A Nanobody on the Helical Surface of a Bacillaceae Histidine Kinase

The target is a histidine kinase from Bacillaceae, and the sequence below may be one domain of it. The binder is a nanobody.

Target sequence: MEIKSILMSSENHNGWKIEDLLEQVIVEVSHKINKIINDPSPQAQLVVRNNLAIIEHLGAAEALQRSSYVVLDAMKPNEGPAGKPRIGK

Starting nanobody: QVQLVESGGGSVQAGGSLRLSCAASGSTFSSLSFGWYRQAPGKQRELVAAISSRGRPIYADFVKGRFTISRDNAKNTVYLQMNSLKPEDTAVYYCKAARSFESLGGDGDTYWGQGTQVTVSS

Predicted complex (target, then binder):
């Protein structure tokens, strides 16, 4: 069974960081619903409601991932003034 | 109970700008989601922009980058910066709060302000 890896790892250093992938999906979902946000049909309203909830769930997932990076970053022995500067977020 | 007070409305010439404010009182501003709605005479109320408790904005398509919604959790205030105003933007603008982002469009657990008039003259 083959699952194509999309996430960054030691075996896939060109892959996505989870927080960046989540942010991209949130942006794309937001743009998708902008065209129908005021469509009065029940079908459009259900899609909008579901996608607003999806944006919130993805945002919560992103927040958890960023919290993990704060902990992991603090554990790295060569981080800080002697190491490479952090890239601005 | 959440109370909302809008301000910043008024009259402006086409091409001008206004900034609306929505001051919220009551508990838990940082956990609420907000929307700006507008209603022109003879038209249905429509969403203009919304912002989640995490600060993620959405916009109705007709906004086309002219408006920006933002929130300041320290001041318990939501803003709508309106640029490049057109006569068709003339309406009463309402602030709405909800306990979840997905419930903004519904009637349960939501709160409305009294509205502020925006008039854009040609």
């Amino acid at each position: 069974m083959e699952i194509k890896s999309i996430l960054m790892s030691s075996e896939n250093h060109n892959g996505w960081k989870i927080e960046d992938l989540l942010e991209q999906v949130i942006v794309e979902v937001s743009h998708k619903i902008n065209k129908i946000i005021n469509d009065p049909s029940p079908q459009a309203q259900l899609v909008v409601r579901n996608n607003l909830a999806i944006i919130e769930h993805l945002g919560a997932a992103e927040a958890l991932q960023r919290s993990s990076y704060v902990v992991l970053d603090a554990m790295k022995p060569n981080e800080g003034p002697a190491g490479k500067p952090r890239i601005g977020k | 109970q959440v109370q909302l007070v809008e301000s910043g409305g008024g009259s402006v010439q086409a091409g001008g700008s206004l900034r609306l404010s929505c001051a919220a009182s009551g508990s838990t501003f940082s956990s609420l989601s907000f929307g700006w709605y507008r209603q022109a005479p003879g038209k249905q109320r429509e969403l203009v922009a919304a912002i989640s408790s995490r600060g993620r904005p959405i916009y109705a398509d007709f906004v086309k980058g002219r408006f920006t919604i933002s929130r300041d959790n320290a001041k318990n205030t939501v803003y709508l910066q309106m640029n490049s105003l057109k006569p068709e933007d003339t309406a009463v603008y309402y602030c709405k709060a909800a306990r979840s982002f997905e419930s903004l469009g519904g009637d349960g657990d939501t709160y409305w302000g009294q509205g502020t008039q925006v008039t854009v003259s040609s």

All structures and outcomes here, whether gains, losses or ties, are computed rather than measured.

The nanobody sits on a largely helical face of the target. From CDR2, Arg56 forms a salt bridge with the target's Glu23 and Glu62 and packs against Ile26 and Ile55. Around it, Ser52 hydrogen-bonds to Glu56, Arg54 covers Gly59 and Ala60, Ile58 meets Ile37 and Leu52, and the Tyr59 backbone hydrogen-bonds to Asn34. In CDR3, Phe101 packs on Leu52, Ile55 and Glu56, while Glu102 covers Arg49, Leu52 and Ala53, its backbone hydrogen-bonding to Arg49. Framework residues Leu47 and Asp61 contact Ile37, Asn38, Asn34 and Lys35.

Each trial mutates the running best, and a variant replaces it only by ranking better.

1. Trial 1 combines R54S in CDR2 with E102V in CDR3. The pair is predicted to destabilize the complex severely, so the running best stays. Arg54 had covered the target's Gly59 and Ala60, and Glu102 had packed on Arg49, Leu52 and Ala53. With Ser54 and Val102, the model finds no dependable placement. Serine's small size and valine's lack of charge may both weaken the contacts, but the two effects cannot be separated.

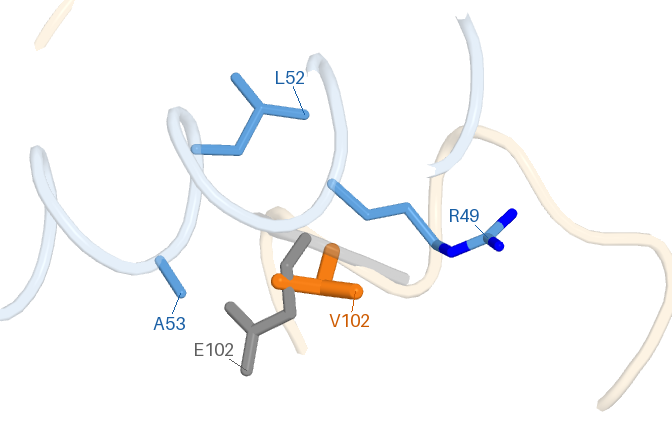
E102V, with the old side chain in gray, the new one in orange and the target's Arg49, Leu52 and Ala53 in blue. Here and below, any dashes link polar atoms that lie close in one sampled model; the text follows the consensus of the predictions, so the two can differ.

2. Trial 2 pairs R54V in CDR2 with F101K in CDR3. It scores far below the running best, which is kept. Phe101 had rested on the target's Leu52, Ile55 and Glu56, beside Arg54 on Gly59 and Ala60. Neither replacement can be placed reliably. A likely factor is that lysine puts a charge where an aromatic ring had met two greasy residues, though R54V may share the blame.

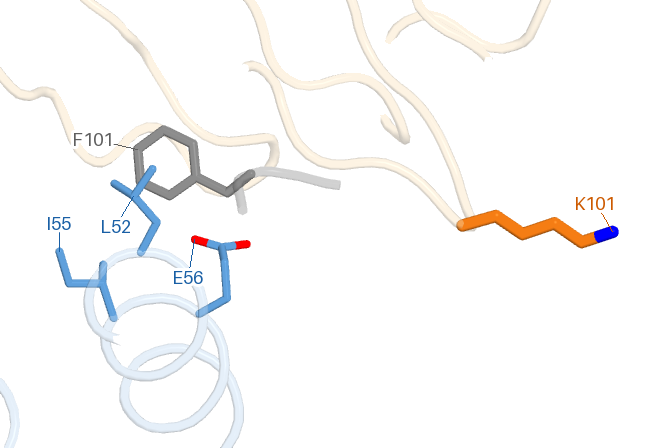
F101K laid onto the earlier design's pose, with the target's Leu52, Ile55 and Glu56.

3. Trial 3 makes R56F and I58T in CDR2 and E102L in CDR3. The triple is expected to hurt binding badly and is set aside. Arg56 had bridged the target's Glu23 and Glu62, Ile58 had packed on Ile37 and Leu52, and Glu102 had lain against Arg49. The variant gives no trustworthy interface. Phenylalanine cannot answer the two glutamates' charges, which probably matters, but three mutations leave the cause open.

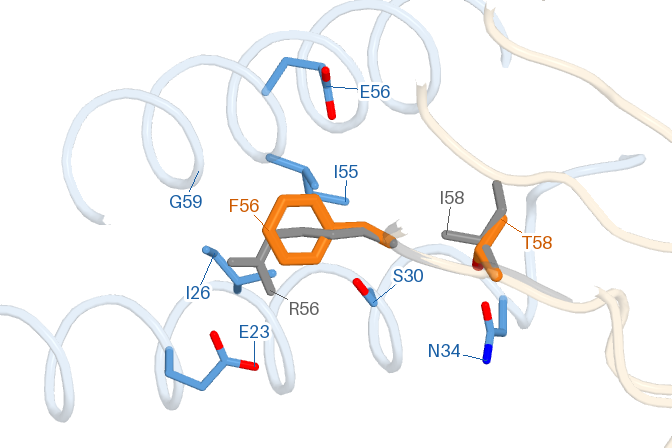
R56F and I58T laid onto the earlier design's pose, near the target's Glu23, Ile26, Ile55 and Glu56.

4. Trial 4 brings together P57L in CDR2 with F101N and E102T in CDR3. It ranks far worse than the running best, which stands. Pro57 had only grazed the target's Ser30, whereas Phe101 and Glu102 had covered the stretch from Arg49 to Glu56. None of the new residues has a believable position. Polar asparagine is a poor match for Leu52 and Ile55, a plausible but unisolated cause.

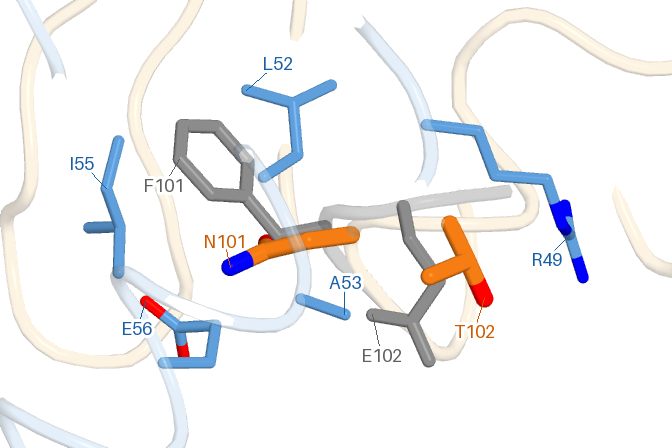
F101N and E102T laid onto the earlier design's pose, with the target's Arg49, Leu52, Ala53, Ile55 and Glu56.

5. Trial 5 joins S53H and P57T in CDR2 to E102I in CDR3. It underperforms in silico by a wide margin, and nothing is carried forward. Ser53 and Pro57 had touched the target's Glu56 and Ser30 only lightly; Glu102 had the fuller contact, with Arg49, Leu52 and Ala53. The predicted binding mode is lost. Isoleucine gives up the charge that faced Arg49, which may contribute, but the trial cannot single it out.

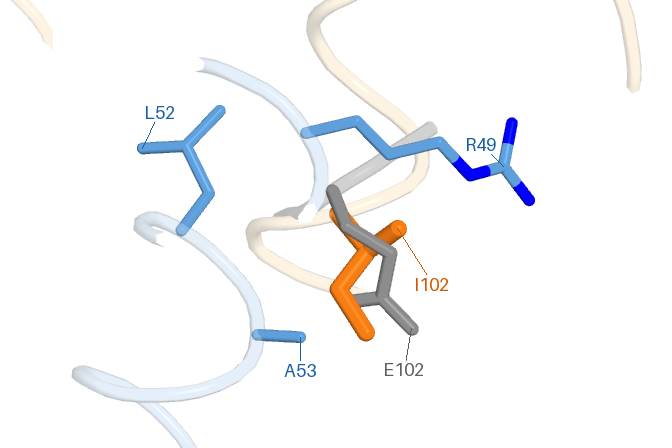
E102I beside the target's Arg49, Leu52 and Ala53.

6. Trial 6 couples S53N in CDR2 with E102W in CDR3. It scores below the running best, so both mutations are dropped. Asn53 grazes the target's Glu56 just as Ser53 did. Trp102 still packs on Arg49, Leu52 and Ala53 and adds Glu56, but the backbone hydrogen bond to Arg49 is gone. Perhaps the larger aromatic surface does not repay that loss.

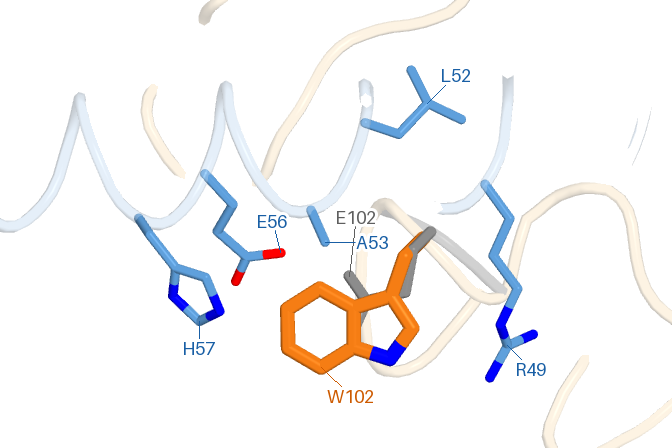
E102W with the target's Arg49, Leu52, Ala53, Glu56 and His57.

7. Trial 7 introduces R56L and Y59F in CDR2 and F101M in CDR3. The set is predicted to destabilize the complex strongly, and the running best survives. Arg56 had paired with the target's Glu23 and Glu62, the Tyr59 backbone had bonded to Asn34, and Phe101 had packed on Leu52 and Ile55. No contact can now be assigned with confidence. Leucine leaves the two acids without a partner, a reasonable suspicion rather than a proven cause.

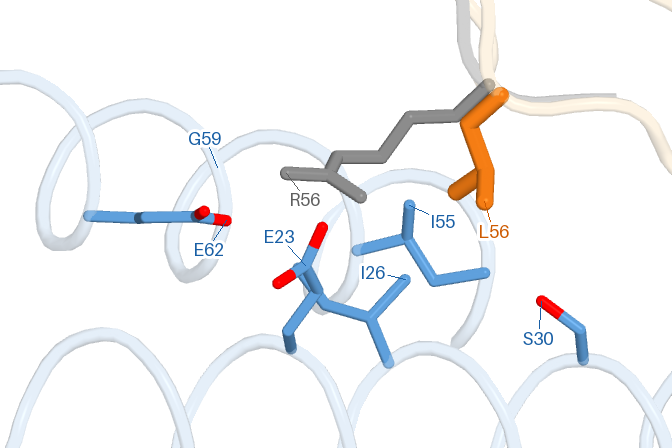
R56L near the target's Glu23, Ile26, Ile55 and Glu62.

8. Trial 8 places S52R and Y59L in CDR2 alongside E102W in CDR3. It ranks far worse and is discarded. Ser52 had hydrogen-bonded to the target's Glu56, Tyr59 had reached Asn34 through its backbone, and Glu102 had packed on Arg49, Leu52 and Ala53. The model commits to no pose. Arginine's charge could in principle suit Glu56, so its bulk, or either companion mutation, may be the problem.

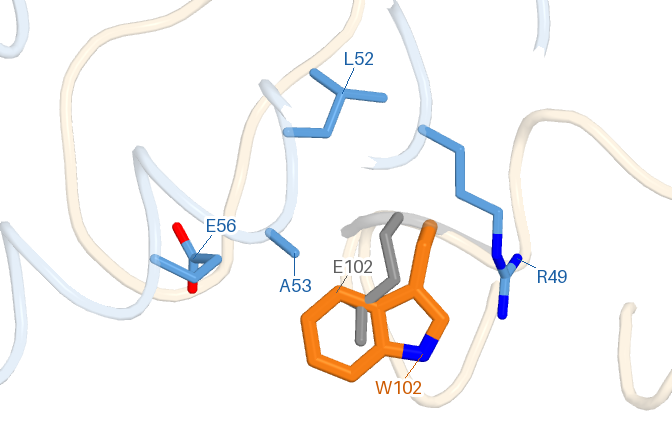
E102W laid onto the earlier design's pose, with the target's Arg49, Leu52, Ala53 and Glu56.

9. Trial 9 makes one change, R56H in CDR2. It outperforms the starting design in silico and becomes the new running best. Arg56 had bridged the target's Glu23 and Glu62; His56 hydrogen-bonds to Glu23 alone, while still packing on Ile26 and Ile55. The Tyr59 backbone also loses its hydrogen bond to Asn34. Histidine evidently retains both polar and greasy contact here, but with fewer bonds in total, the contacts do not explain the gain.

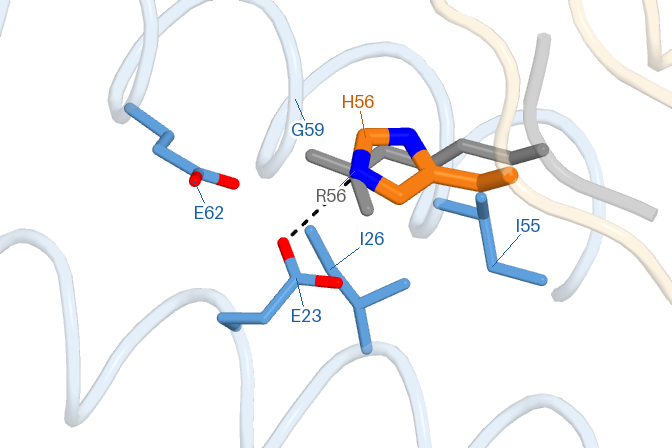
R56H with the target's Glu23, Ile26, Ile55, Gly59 and Glu62.

10. Trial 10 adds R54F in CDR2 with S100R and E102V in CDR3. It scores level with the running best, which remains in place. Phe54 keeps the target's Gly59 and Ala60 and reaches Ala63, and position 100 still only brushes Glu56. Val102 removes a negative charge lying near Glu56 but loses contact with Leu52. Elsewhere His56 gains a hydrogen bond to Glu62 and leaves Ile55. Gains and losses may simply cancel.

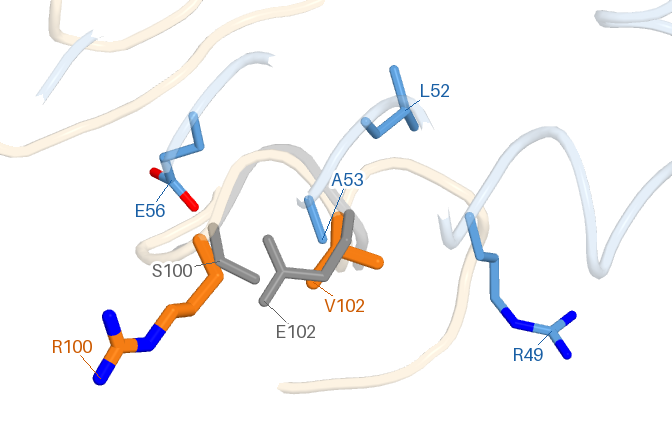
S100R and E102V with the target's Arg49, Leu52, Ala53 and Glu56.

11. Trial 11 tests T28D in CDR1. It is expected neither to help nor to hurt, and Thr28 is retained. Neither residue makes a steady contact with the target. With no partner close by, the added negative charge probably has little to act on.

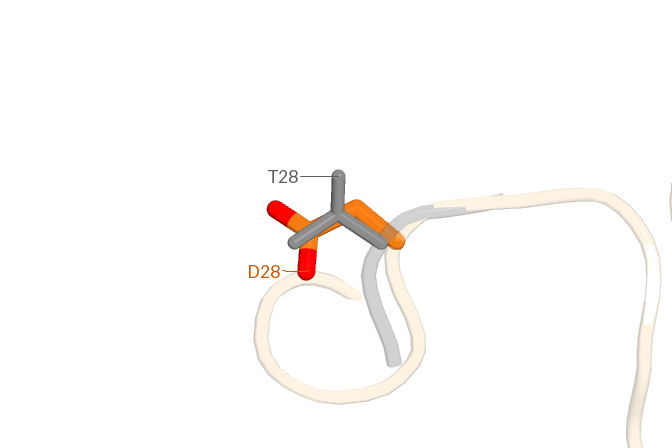
T28D, with no target residue close enough to be drawn.

12. Trial 12 tests S103L in CDR3. The variant ranks about even with the running best, so Ser103 stays. Serine had no lasting contact with the target, and leucine finds none either. A greasy side chain likely brings little if it has no surface to cover.

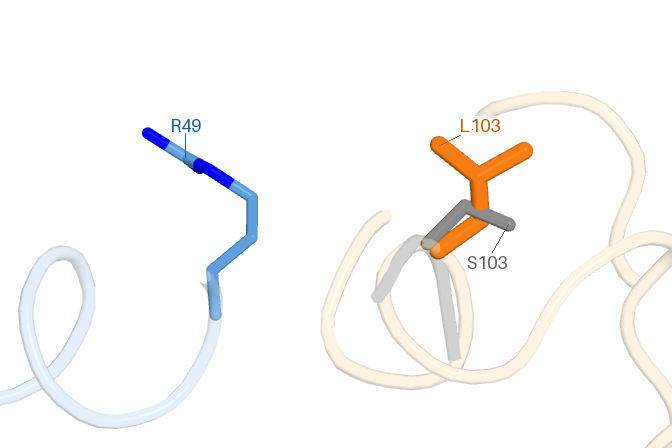
S103L, with the target's Arg49 drawn.

13. Trial 13 pairs Y59F in CDR2 with S100N in CDR3. The predicted effect is negligible, and neither mutation is adopted. Phe59 touches the target's Asn34 as lightly as Tyr59 did, while Asn100 gives up a faint contact with Glu56. Since both positions contributed little in this pose, little was probably at stake.

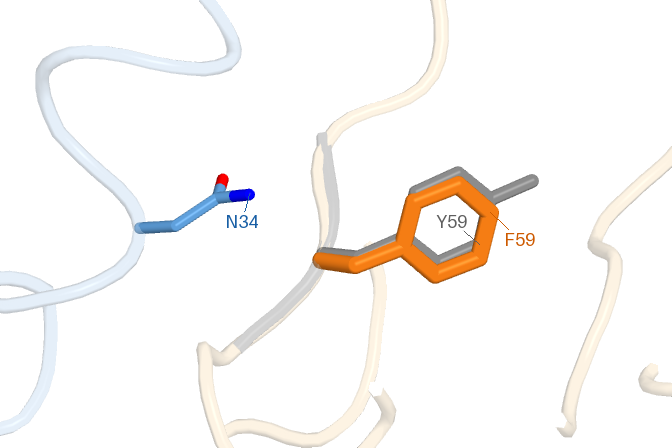
Y59F beside the target's Asn34.

14. Trial 14 joins E102P and G105L, both in CDR3. The pair is predicted to stabilize the complex and is carried forward alongside His56. Pro102 keeps the packing on the target's Arg49, Leu52 and Ala53 while removing the negative charge near Glu56. Gly105 had no steady contact; Leu105 packs on Val48, Arg49 and Leu52. The Pro57 backbone also gains a hydrogen bond to Ser30. Less charge repulsion and more greasy contact both fit the gain, but their shares are unknown.

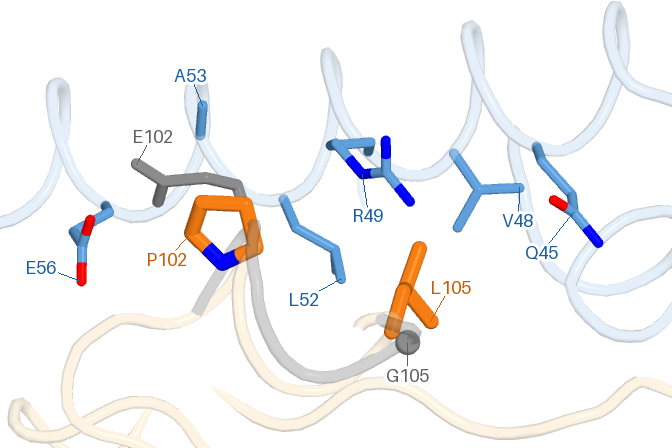
E102P and G105L with the target's Gln45, Val48, Arg49, Leu52, Ala53 and Glu56.

15. Trial 15 combines R54F and Y59H in CDR2 with F101M in CDR3. It ranks worse than the running best and is rejected. Phe54 adds the target's Ala63, the His59 backbone bonds to Asn34, and His56 gains Glu62. Against that, Met101 loses Ile55, as does His56; Ile58 leaves Ile33, and the Pro57 backbone bond to Ser30 disappears. The lost greasy contacts may outweigh the gains.

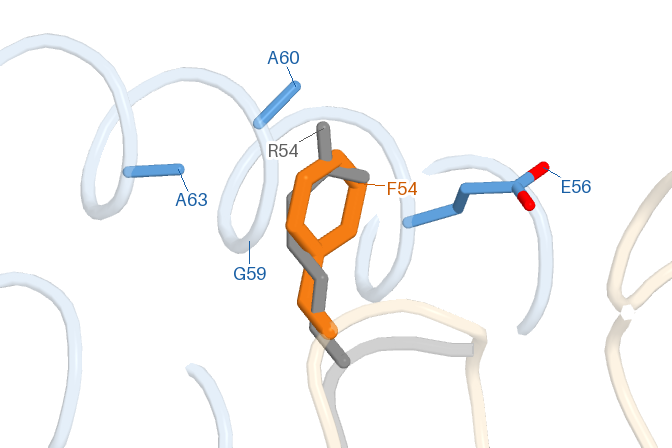
R54F with the target's Glu56, Gly59, Ala60 and Ala63.

16. Trial 16 makes I58V in CDR2 with S100E and L105M in CDR3. It falls far below the running best, which is unchanged. Ile58 had packed on the target's Ser30, Ile33, Ile37 and Leu52, and Leu105 on Val48, Arg49 and Leu52; Ser100 had just met Glu56. No firm interface is predicted now. Glutamate at 100 would bring like charge towards Glu56, one possible cause among three mutations.

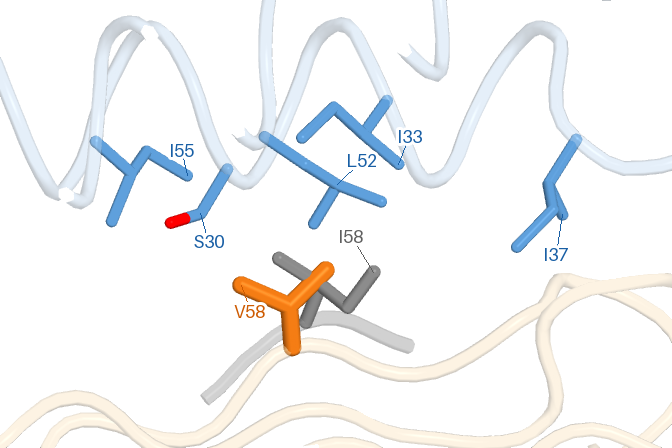
I58V with the target's Ser30, Ile33, Ile37, Leu52 and Ile55.

17. Trial 17 makes F101Y alone, in CDR3. It matches the running best without surpassing it, so Phe101 stays. Tyr101 keeps the packing on the target's Leu52, Ile55 and Glu56 and the backbone hydrogen bond to Glu56. The aromatic ring is preserved, and the added hydroxyl appears to bring no new contact.

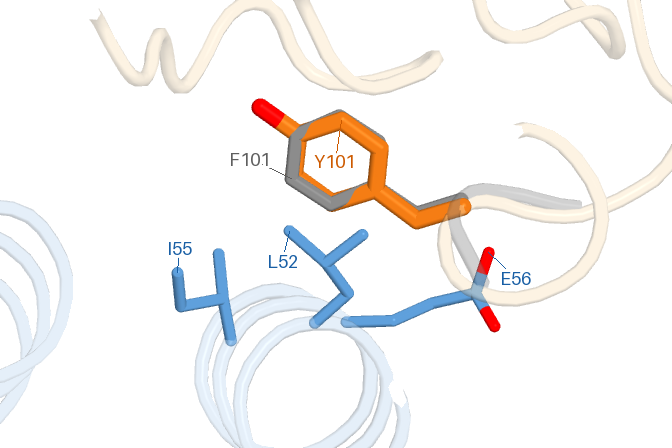
F101Y with the target's Leu52, Ile55 and Glu56.

18. Trial 18 combines R54H and I58V in CDR2 with S103G in CDR3. It scores above the running best and replaces it. His54 still covers the target's Gly59 and Ala60, Val58 keeps Ser30, Ile37 and Leu52 but leaves Ile33, and position 103 remains without steady contact. His56 gains Glu62 but loses Ile55, and the Pro57 backbone loses Ser30. With losses this visible, the contacts do not account for the improvement.

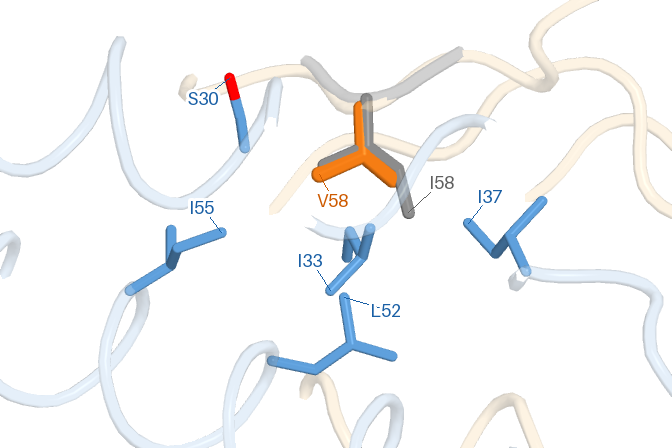
I58V with the target's Ser30, Ile33, Ile37, Leu52 and Ile55.

The last variant is the overall best, predicted to rank far better than the starting nanobody. It carries R54H, R56H, I58V, E102P, S103G and G105L.

Final nanobody: QVQLVESGGGSVQAGGSLRLSCAASGSTFSSLSFGWYRQAPGKQRELVAAISSHGHPVYADFVKGRFTISRDNAKNTVYLQMNSLKPEDTAVYYCKAARSFPGLLGDGDTYWGQGTQVTVSS

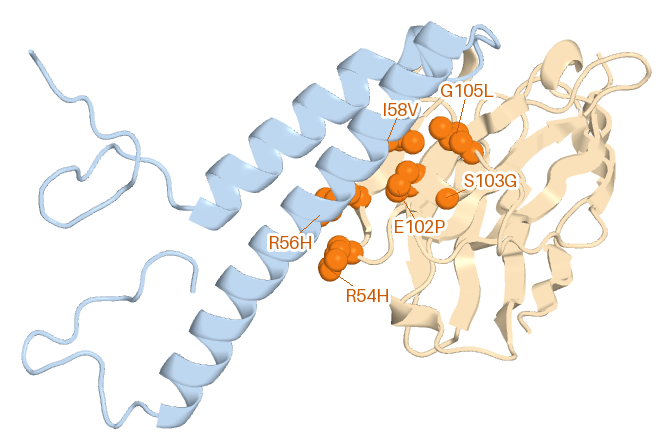
The whole final complex, target in pale blue and binder in pale orange, with side chains that differ from the start as orange spheres.

What this target wants from a binder, as far as the predictions go, is a greasy CDR3 patch beside a polar CDR2. Position 101 favors an aromatic ring on Leu52 and Ile55: tyrosine matches phenylalanine, while lysine, asparagine and methionine appear only in losing combinations. At 102, proline is favored alongside Leu105, which covers Val48, Arg49 and Leu52; neither is proven alone. Valine at 102 ranges from a severe loss to a tie, depending on its companions.

At 56, histidine facing Glu23 and Glu62 is the best-supported choice, having been tested alone; phenylalanine and leucine occur only in failed sets. Position 54 accepts histidine over Gly59 and Ala60, while phenylalanine gives mixed results. Position 58 suits a branched greasy side chain, although valine appears in both a failure and a success. Leu47 and Asp61 hold their contacts but were never varied, so their importance is untested.

The predictions advise against placing a charge at 101, removing polar character at 56, or expecting much from 28 and 103, which lack steady contacts. Where mutations came together, these remain leads to test one at a time.